# Reading a minibinder's interface through its substitutions

The target is the Surface-adhesin protein E-like domain-containing protein from Nitrosomonadales.

Target sequence: MRKLLVTLILFVANSNAMAKWVEVDTSNRVGLTAYADTTTITKSDNKVEMWVLYDYKTIRTNARKPYMSIRGQWRYDCKEKKEQPIYEILLSENMGRGEVVGKTIYDESVKWLPVLPESVGMVYWRLACGK

Starting binder sequence: QVPELDFSEEPSDEEARAEFQALELEAAHEGAASLLAGEPVEVEVGDKTVTMERVEVDGEPRVHVVVRDEDGNVLGESLMDARSFFDRYVMRFE

The two are predicted to dock like this:
Amino acid sequence: MRKLLVTLILFVANSNAMAKWVEVDTSNRVGLTAYADTTTITKSDNKVEMWVLYDYKTIRTNARKPYMSIRGQWRYDCKEKKEQPIYEILLSENMGRGEVVGKTIYDESVKWLPVLPESVGMVYWRLACGK
Amino acid sequence: QVPELDFSEEPSDEEARAEFQALELEAAHEGAASLLAGEPVEVEVGDKTVTMERVEVDGEPRVHVVVRDEDGNVLGESLMDARSFFDRYVMRFE
Repeated sequence: MRKLLVTLILFVANSNAMAKWVEVDTSNRVGLTAYADTTTITKSDNKVEMWVLYDYKTIRTNARKPYMSIRGQWRYDCKEKKEQPIYEILLSENMGRGEVVGKTIYDESVKWLPVLPESVGMVYWRLACGK
Repeated sequence: QVPELDFSEEPSDEEARAEFQALELEAAHEGAASLLAGEPVEVEVGDKTVTMERVEVDGEPRVHVVVRDEDGNVLGESLMDARSFFDRYVMRFE
């Protein structure tokens, strides 16, 4: 009984500390730093899922509530060069910290969108797909 | 007061918000070049019409998005600061 409780506590304590944000190349972007957690990459056929993070230098607002970062989960189609959102979470502090300001869970039927040229999405697609 | 016009935080409204944001994302992908050039955009997404326009509110640039059904009824509306809109939905370098 006590060993199970200790294991549960350690698991909860480690969940946020296990995120490994790696900065991605956004050399022409100002005011936004983009990150990926490559340890969250899961691949099935030509589809890849990955968690990303957008970190802002200036405050943003959602329904008057401030946020400074966005954690997102995306699918990438490595064959068709498309992207599809899964989850989006707006956080009040930088680097995905703080209070949840907004959360969106996308339906699986959401249209796959072409990855825009010269975008952070293209950088993420290349990273997720090993290109 | 600009814009308490989101779909709300209620659980049933969560699905409506996700649908609105998916339409917003698709329209922004299609209309990105026109929006960056400062032109208003109208995009047909399924049976809905999405309009997007850069506006200024108190001297600050924003993007006004309206989603309408086939009858022209407003289903949703947003007014996001332009930098956030482009960073969130378009994510382009110039």

Every structure here is a computed model, and every binding outcome is a prediction drawn from such models rather than a measurement.

## L to F at position 25, R to Q at position 92

Q: Do these binder substitutions improve complementarity with the target?

A: No, predicted binding worsens sharply. Binder L25, in helix 1, rests against target W74, P85 and L113, while the backbone of R92, in helix 2, hydrogen-bonds to target R29. The mutant cannot be placed reliably, and neither substitution can be singled out.

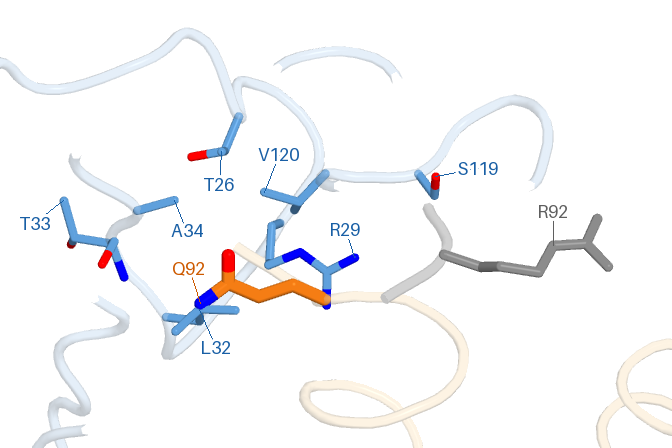
R to Q at position 92 on the earlier pose, old side chain gray and new orange, with target residues including R29 and V120 in blue. Throughout, dashed lines are the polar contacts of just the one model drawn; a bond that most other predictions lack is treated as absent in the text.

## H to K at position 29, M to Y at position 91

Q: How does this pair affect affinity?

A: Predicted affinity falls steeply. Binder H29, in helix 1, hydrogen-bonds to target E83 and touches L113 and L116; binder M91 meets target Y54 and V120. No dependable complex emerges to show what replaces these contacts.

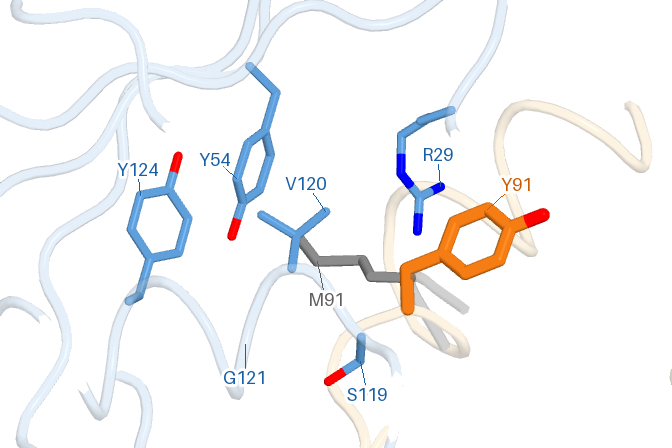
M to Y at position 91 on the earlier pose, near target Y54 and V120.

## P to I at position 3, R to D at position 83

Q: Is binding lower or higher after these substitutions?

A: Higher, by prediction, and this mutant becomes the current lead. Binder R83, in helix 2, holds a positive charge beside target R60. Aspartate only grazes R60, so relief of repulsion is a plausible reason. Loop position 3 makes no lasting contact either way, but the binder also shifts, and the two effects are not separated.

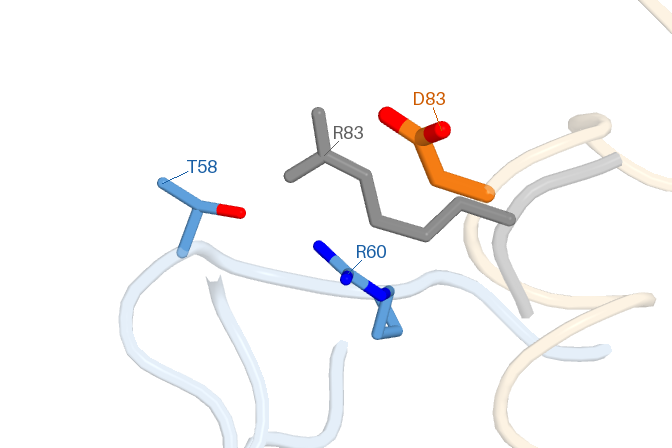
R to D at position 83, with target T58 and R60.

## E to D at position 14, A to K at position 22

Q: In your view, do these helix 1 substitutions make the binder stick better?

A: No, modelled binding is far worse, with no trustworthy placement. Binder E14 only brushes target K103 and I105, whereas binder A22 nestles against target Y106 and V110. A long, charged lysine may not fit there.

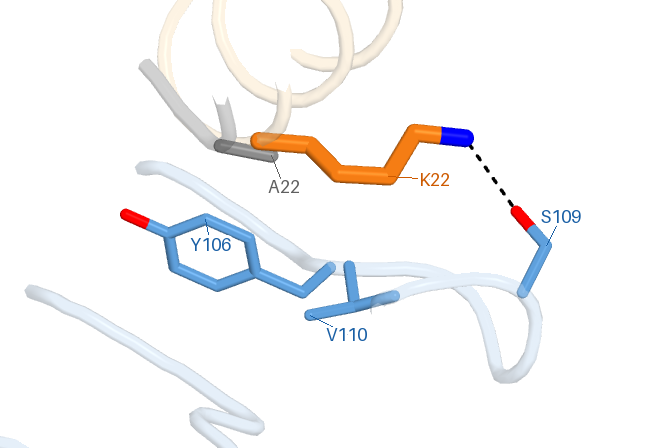
A to K at position 22, with target Y106, S109 and V110.

## D to E at position 87, R to I at position 88

Q: Would this helix 2 pair make binding worse or better?

A: Much worse, the prediction says, and the binding position becomes uncertain. Binder D87 and R88 form salt bridges with target R60 and E88, respectively. Isoleucine cannot keep its bridge, and the longer glutamate may misplace the other.

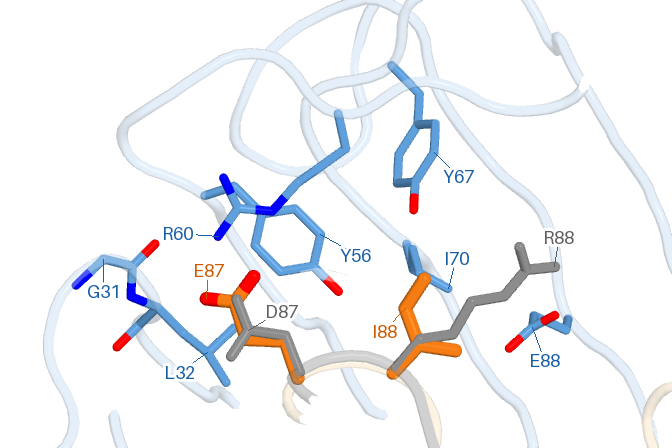
D to E at position 87 and R to I at position 88 on the earlier pose, near target Y56, R60 and E88.

## E to L at position 9, E to K at position 14

Q: Does replacing these glutamates improve the fit?

A: No, predicted binding worsens. Loop position 9 has no stable contact before or after, and position 14 loses its faint ones. The binder shifts, parting its Q21 from target T104 and its A22 from target Y106. The local contacts do not explain why.

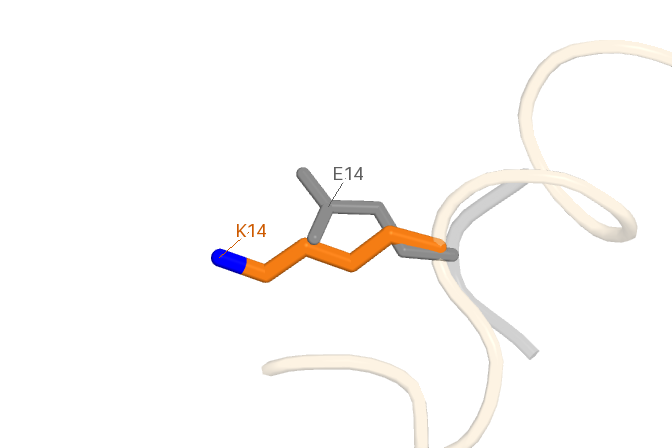
E to K at position 14, with the old binder laid onto the new pose and no target residue close enough to draw.

## E to V at position 94

Q: What does E to V at position 94 do to affinity?

A: Predicted affinity increases, making this the current lead. At the binder's tail, a backbone hydrogen bond to target R29 gives way to one with the backbone of target V120. Valine may settle beside this hydrophobic residue more easily than charged glutamate does.

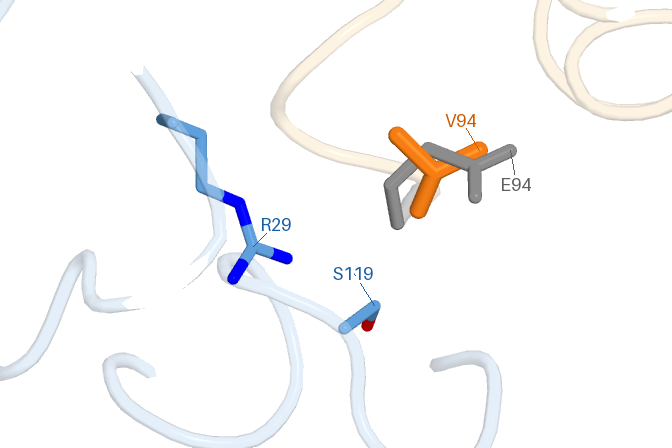
E to V at position 94, with target R29 and S119.

## E to R at position 9, M to Y at position 91

Q: Is binding lower or higher with this pair?

A: Lower, as modelled. Position 9 still has no lasting partner. Binder M91 touches target R29, whereas tyrosine reaches target L32, A34, Y54 and V120. Both mutants carrying this tyrosine lose ground, hinting that the ring suits the site poorly despite wider contact, though neither tests it alone.

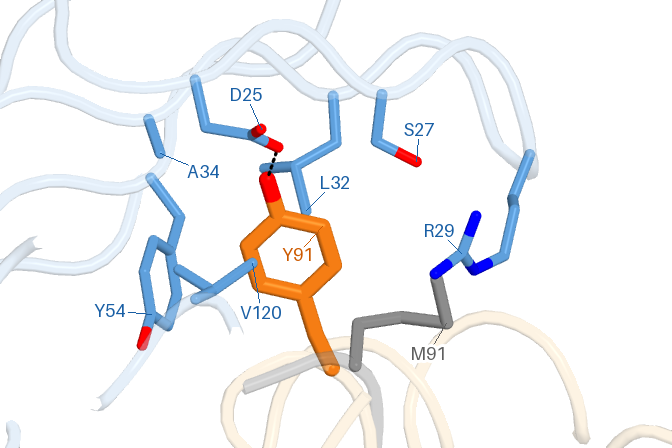
M to Y at position 91, with target R29, L32, A34, Y54 and V120.

## L to F at position 5, L to F at position 25

Q: What do you think: do two phenylalanines help the binder stick?

A: No, predicted binding is much worse. Loop position 5 holds no contact either way. Binder F25 keeps target W74 and P85 but trades L113 for Y106, while binder R92 loses a hydrogen bond to target Y54. The ring may be too bulky, disturbing contacts farther away.

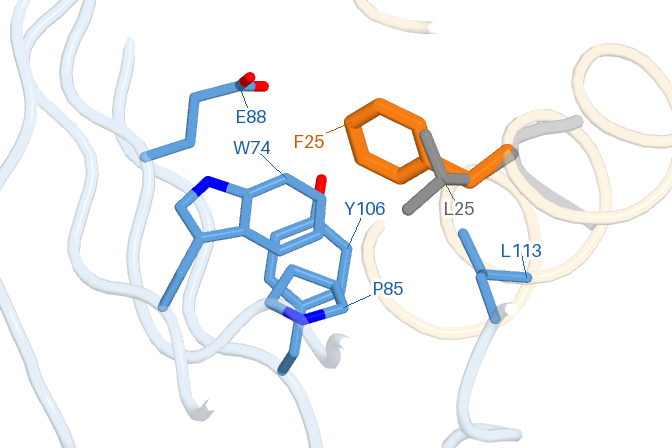
L to F at position 25, with target W74, P85, Y106 and L113.

## F to V at position 93

Q: Would F to V at position 93 make binding worse or better?

A: Far worse, by prediction. Binder F93, ending helix 2, lies against target L113; valine meets L116 instead. Binder R92 also loses its backbone hydrogen bond to target G121, suggesting that the large ring holds this segment in place.

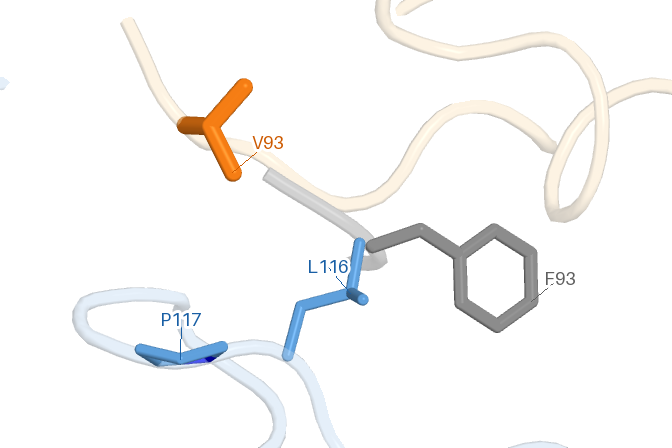
F to V at position 93, with the old binder laid onto the new pose near target L116 and P117.

## E to K at position 26, D to E at position 87

Q: Does this combination improve complementarity?

A: No, computed binding worsens greatly, leaving no reliable complex. Binder E26, in helix 1, lies against target K111, where another lysine would probably be repelled. Binder D87 meets target Y56 and R60, and lengthening it again accompanies a large loss, though its share is unknown.

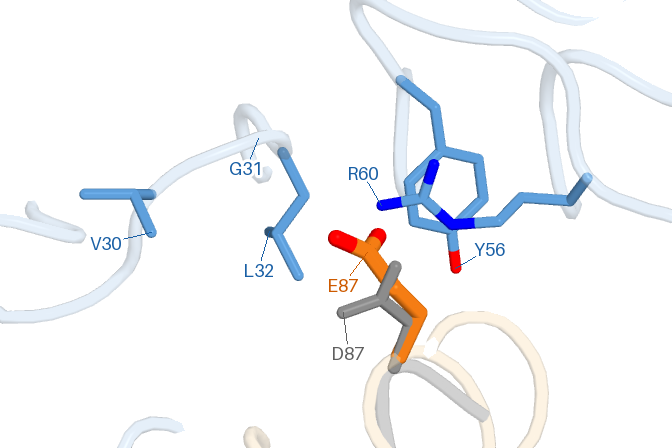
D to E at position 87 on the earlier pose, near target Y56 and R60.

## Q to F at position 21, R to A at position 88

Q: How does affinity respond to these substitutions?

A: Predicted affinity drops sharply, and the mutant finds no convincing position. Binder Q21, in helix 1, hydrogen-bonds to target E88 and T104. Binder R88 pairs with that same glutamate and hydrogen-bonds to target N62. Neither new side chain can make such bonds, which probably matters.

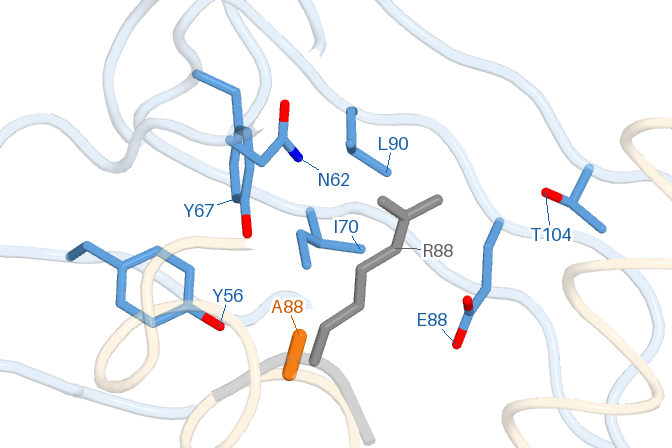
R to A at position 88, with target N62, I70, E88 and L90.

## Q to R at position 21, E to M at position 24

Q: Is binding lower or higher after this helix 1 pair?

A: Higher in the model, and the mutant becomes the current lead. Binder R21 keeps the hydrogen bond to target T104 and gains one to the K103 backbone, giving up target E88 and Y106. Arginine's reach may help. Position 24 has no persistent contact before or after, but its contribution cannot be excluded.

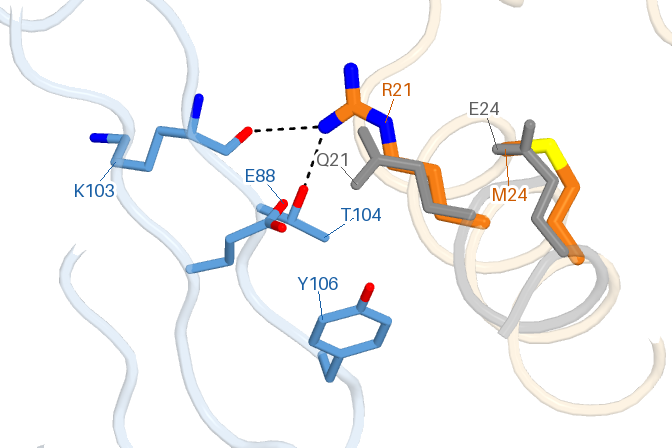
Q to R at position 21 and E to M at position 24, with target E88, K103, T104 and Y106.

## H to R at position 29

Q: Would you say H to R at position 29 makes the binder stick better?

A: No, predicted binding is far worse. Histidine fits against target L113, P114 and L116 and hydrogen-bonds to the P114 backbone. Arginine loses that bond and the L116 contact, so this nonpolar patch seems to prefer the compact ring.

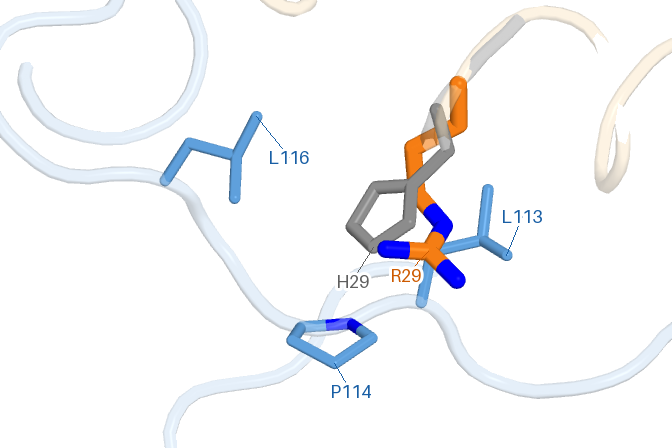
H to R at position 29, with target L113, P114 and L116.

## E to L at position 14

Q: Would E to L at position 14 make binding worse or better?

A: Neither; predicted binding is about the same, and the current lead stays. Glutamate merely skims target I105, and leucine finds no regular partner, so its hydrophobicity apparently goes unused.

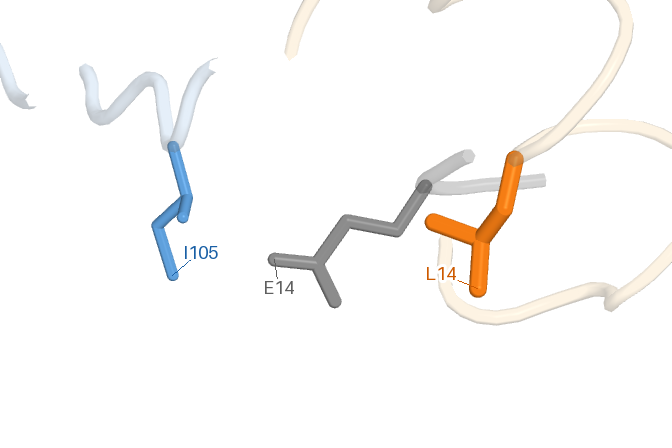
E to L at position 14, with target I105.

## D to N at position 6, E to D at position 26

Q: Do these substitutions improve the fit?

A: No, predicted binding is essentially unchanged, and neither is kept. Binder loop position 6 loses a glancing contact with target R64. Binder D26 stays against target K111 and forms a salt bridge, suggesting that either acid serves here.

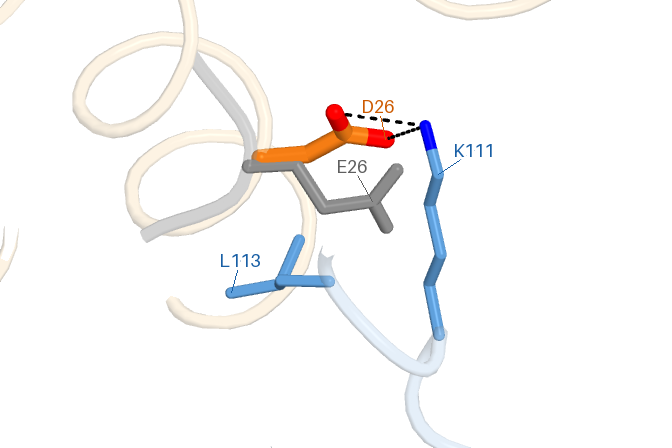
E to D at position 26, with target K111 and L113.

## E to Q at position 14

Q: What is the effect of E to Q at position 14 on affinity?

A: Nothing discernible is predicted, so the current lead stands. The faint contact with target I105 fades, again suggesting that this charge contributes little.

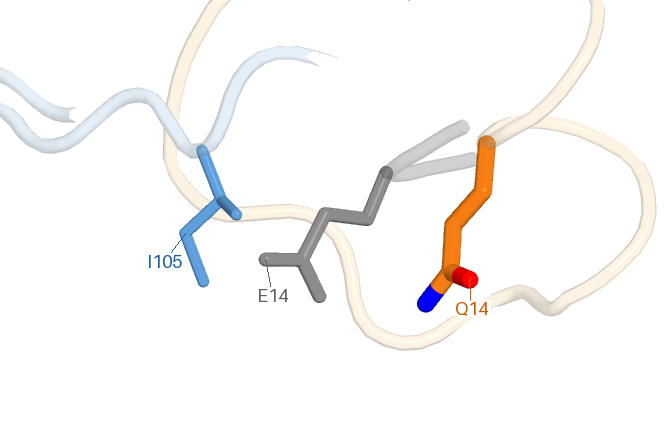
E to Q at position 14, with target I105.

## D to G at position 83, R to P at position 88

Q: Is binding lower or higher in this mutant?

A: Far lower, as computed. Binder D83 and R88 bridge to target R60 and E88. In the shifted mutant, glycine only grazes target V30, proline meets target W74 and V120, and binder D87 loses its bridge too. Both replacements also tend to destabilize helices, which may compound the loss.

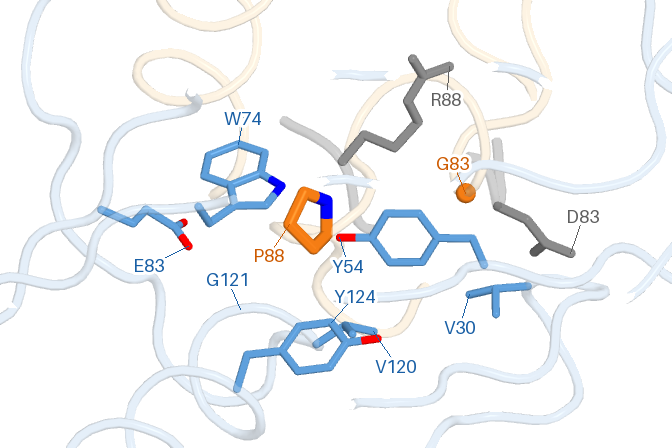
D to G at position 83 and R to P at position 88, with the old binder laid onto the new pose near target V30, W74 and V120.

## D to E at position 83

Q: In your judgment, does D to E at position 83 help the binder stick?

A: No, predicted binding stays roughly where it is, and aspartate remains. Glutamate preserves the salt bridge to target R60 and adds a hydrogen bond to the target T61 backbone. Charge seems to matter more than length here.

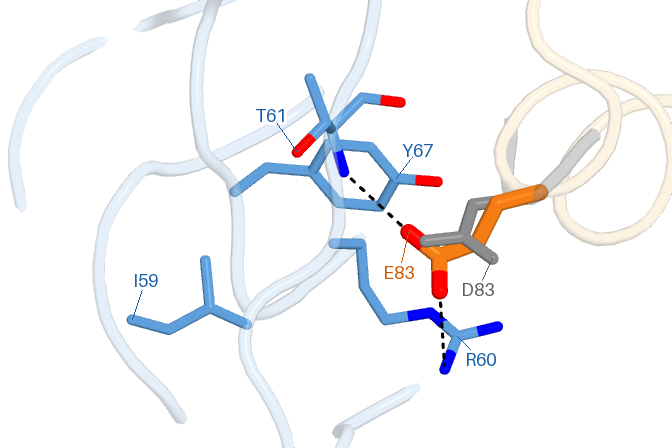
D to E at position 83, with target R60, T61 and Y67.

## The resulting design

The best design carries P to I at position 3, Q to R at position 21, E to M at position 24, R to D at position 83 and E to V at position 94. It is predicted to bind far better than the start, through a confidently modelled interface.

Final binder sequence: QVIELDFSEEPSDEEARAEFRALMLEAAHEGAASLLAGEPVEVEVGDKTVTMERVEVDGEPRVHVVVRDEDGNVLGESLMDADSFFDRYVMRFV

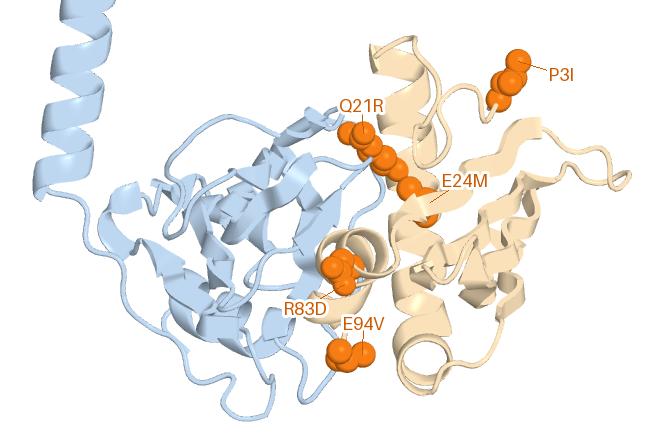
The final complex, target pale blue and binder pale orange, with side chains that differ from the start as orange spheres.

## What does this target want from a binder?

On binder helix 1, the predictions favor a long hydrogen-bond donor at 21 for target K103 and T104, a small residue at 22, and leucine at 25 against target P85 and L113. They also favor an acid at 26 beside target K111 and histidine at 29 against target P114 and L116.

On helix 2, they favor matched charges: either acid at 83 and aspartate at 87 for target R60, and arginine at 88 for target E88. Toward the tail, they favor methionine at 91, arginine at 92 reaching target Y54, Y76 and E83, phenylalanine at 93 against target L113, and valine at 94 beside target V120.

The predictions argue most directly against arginine at 29 and valine at 93, each tested alone. Paired substitutions also suggest avoiding added bulk at 22, 25 and 91, positive charges facing target R60 or K111, and glycine or proline in place of helix 2's salt bridges.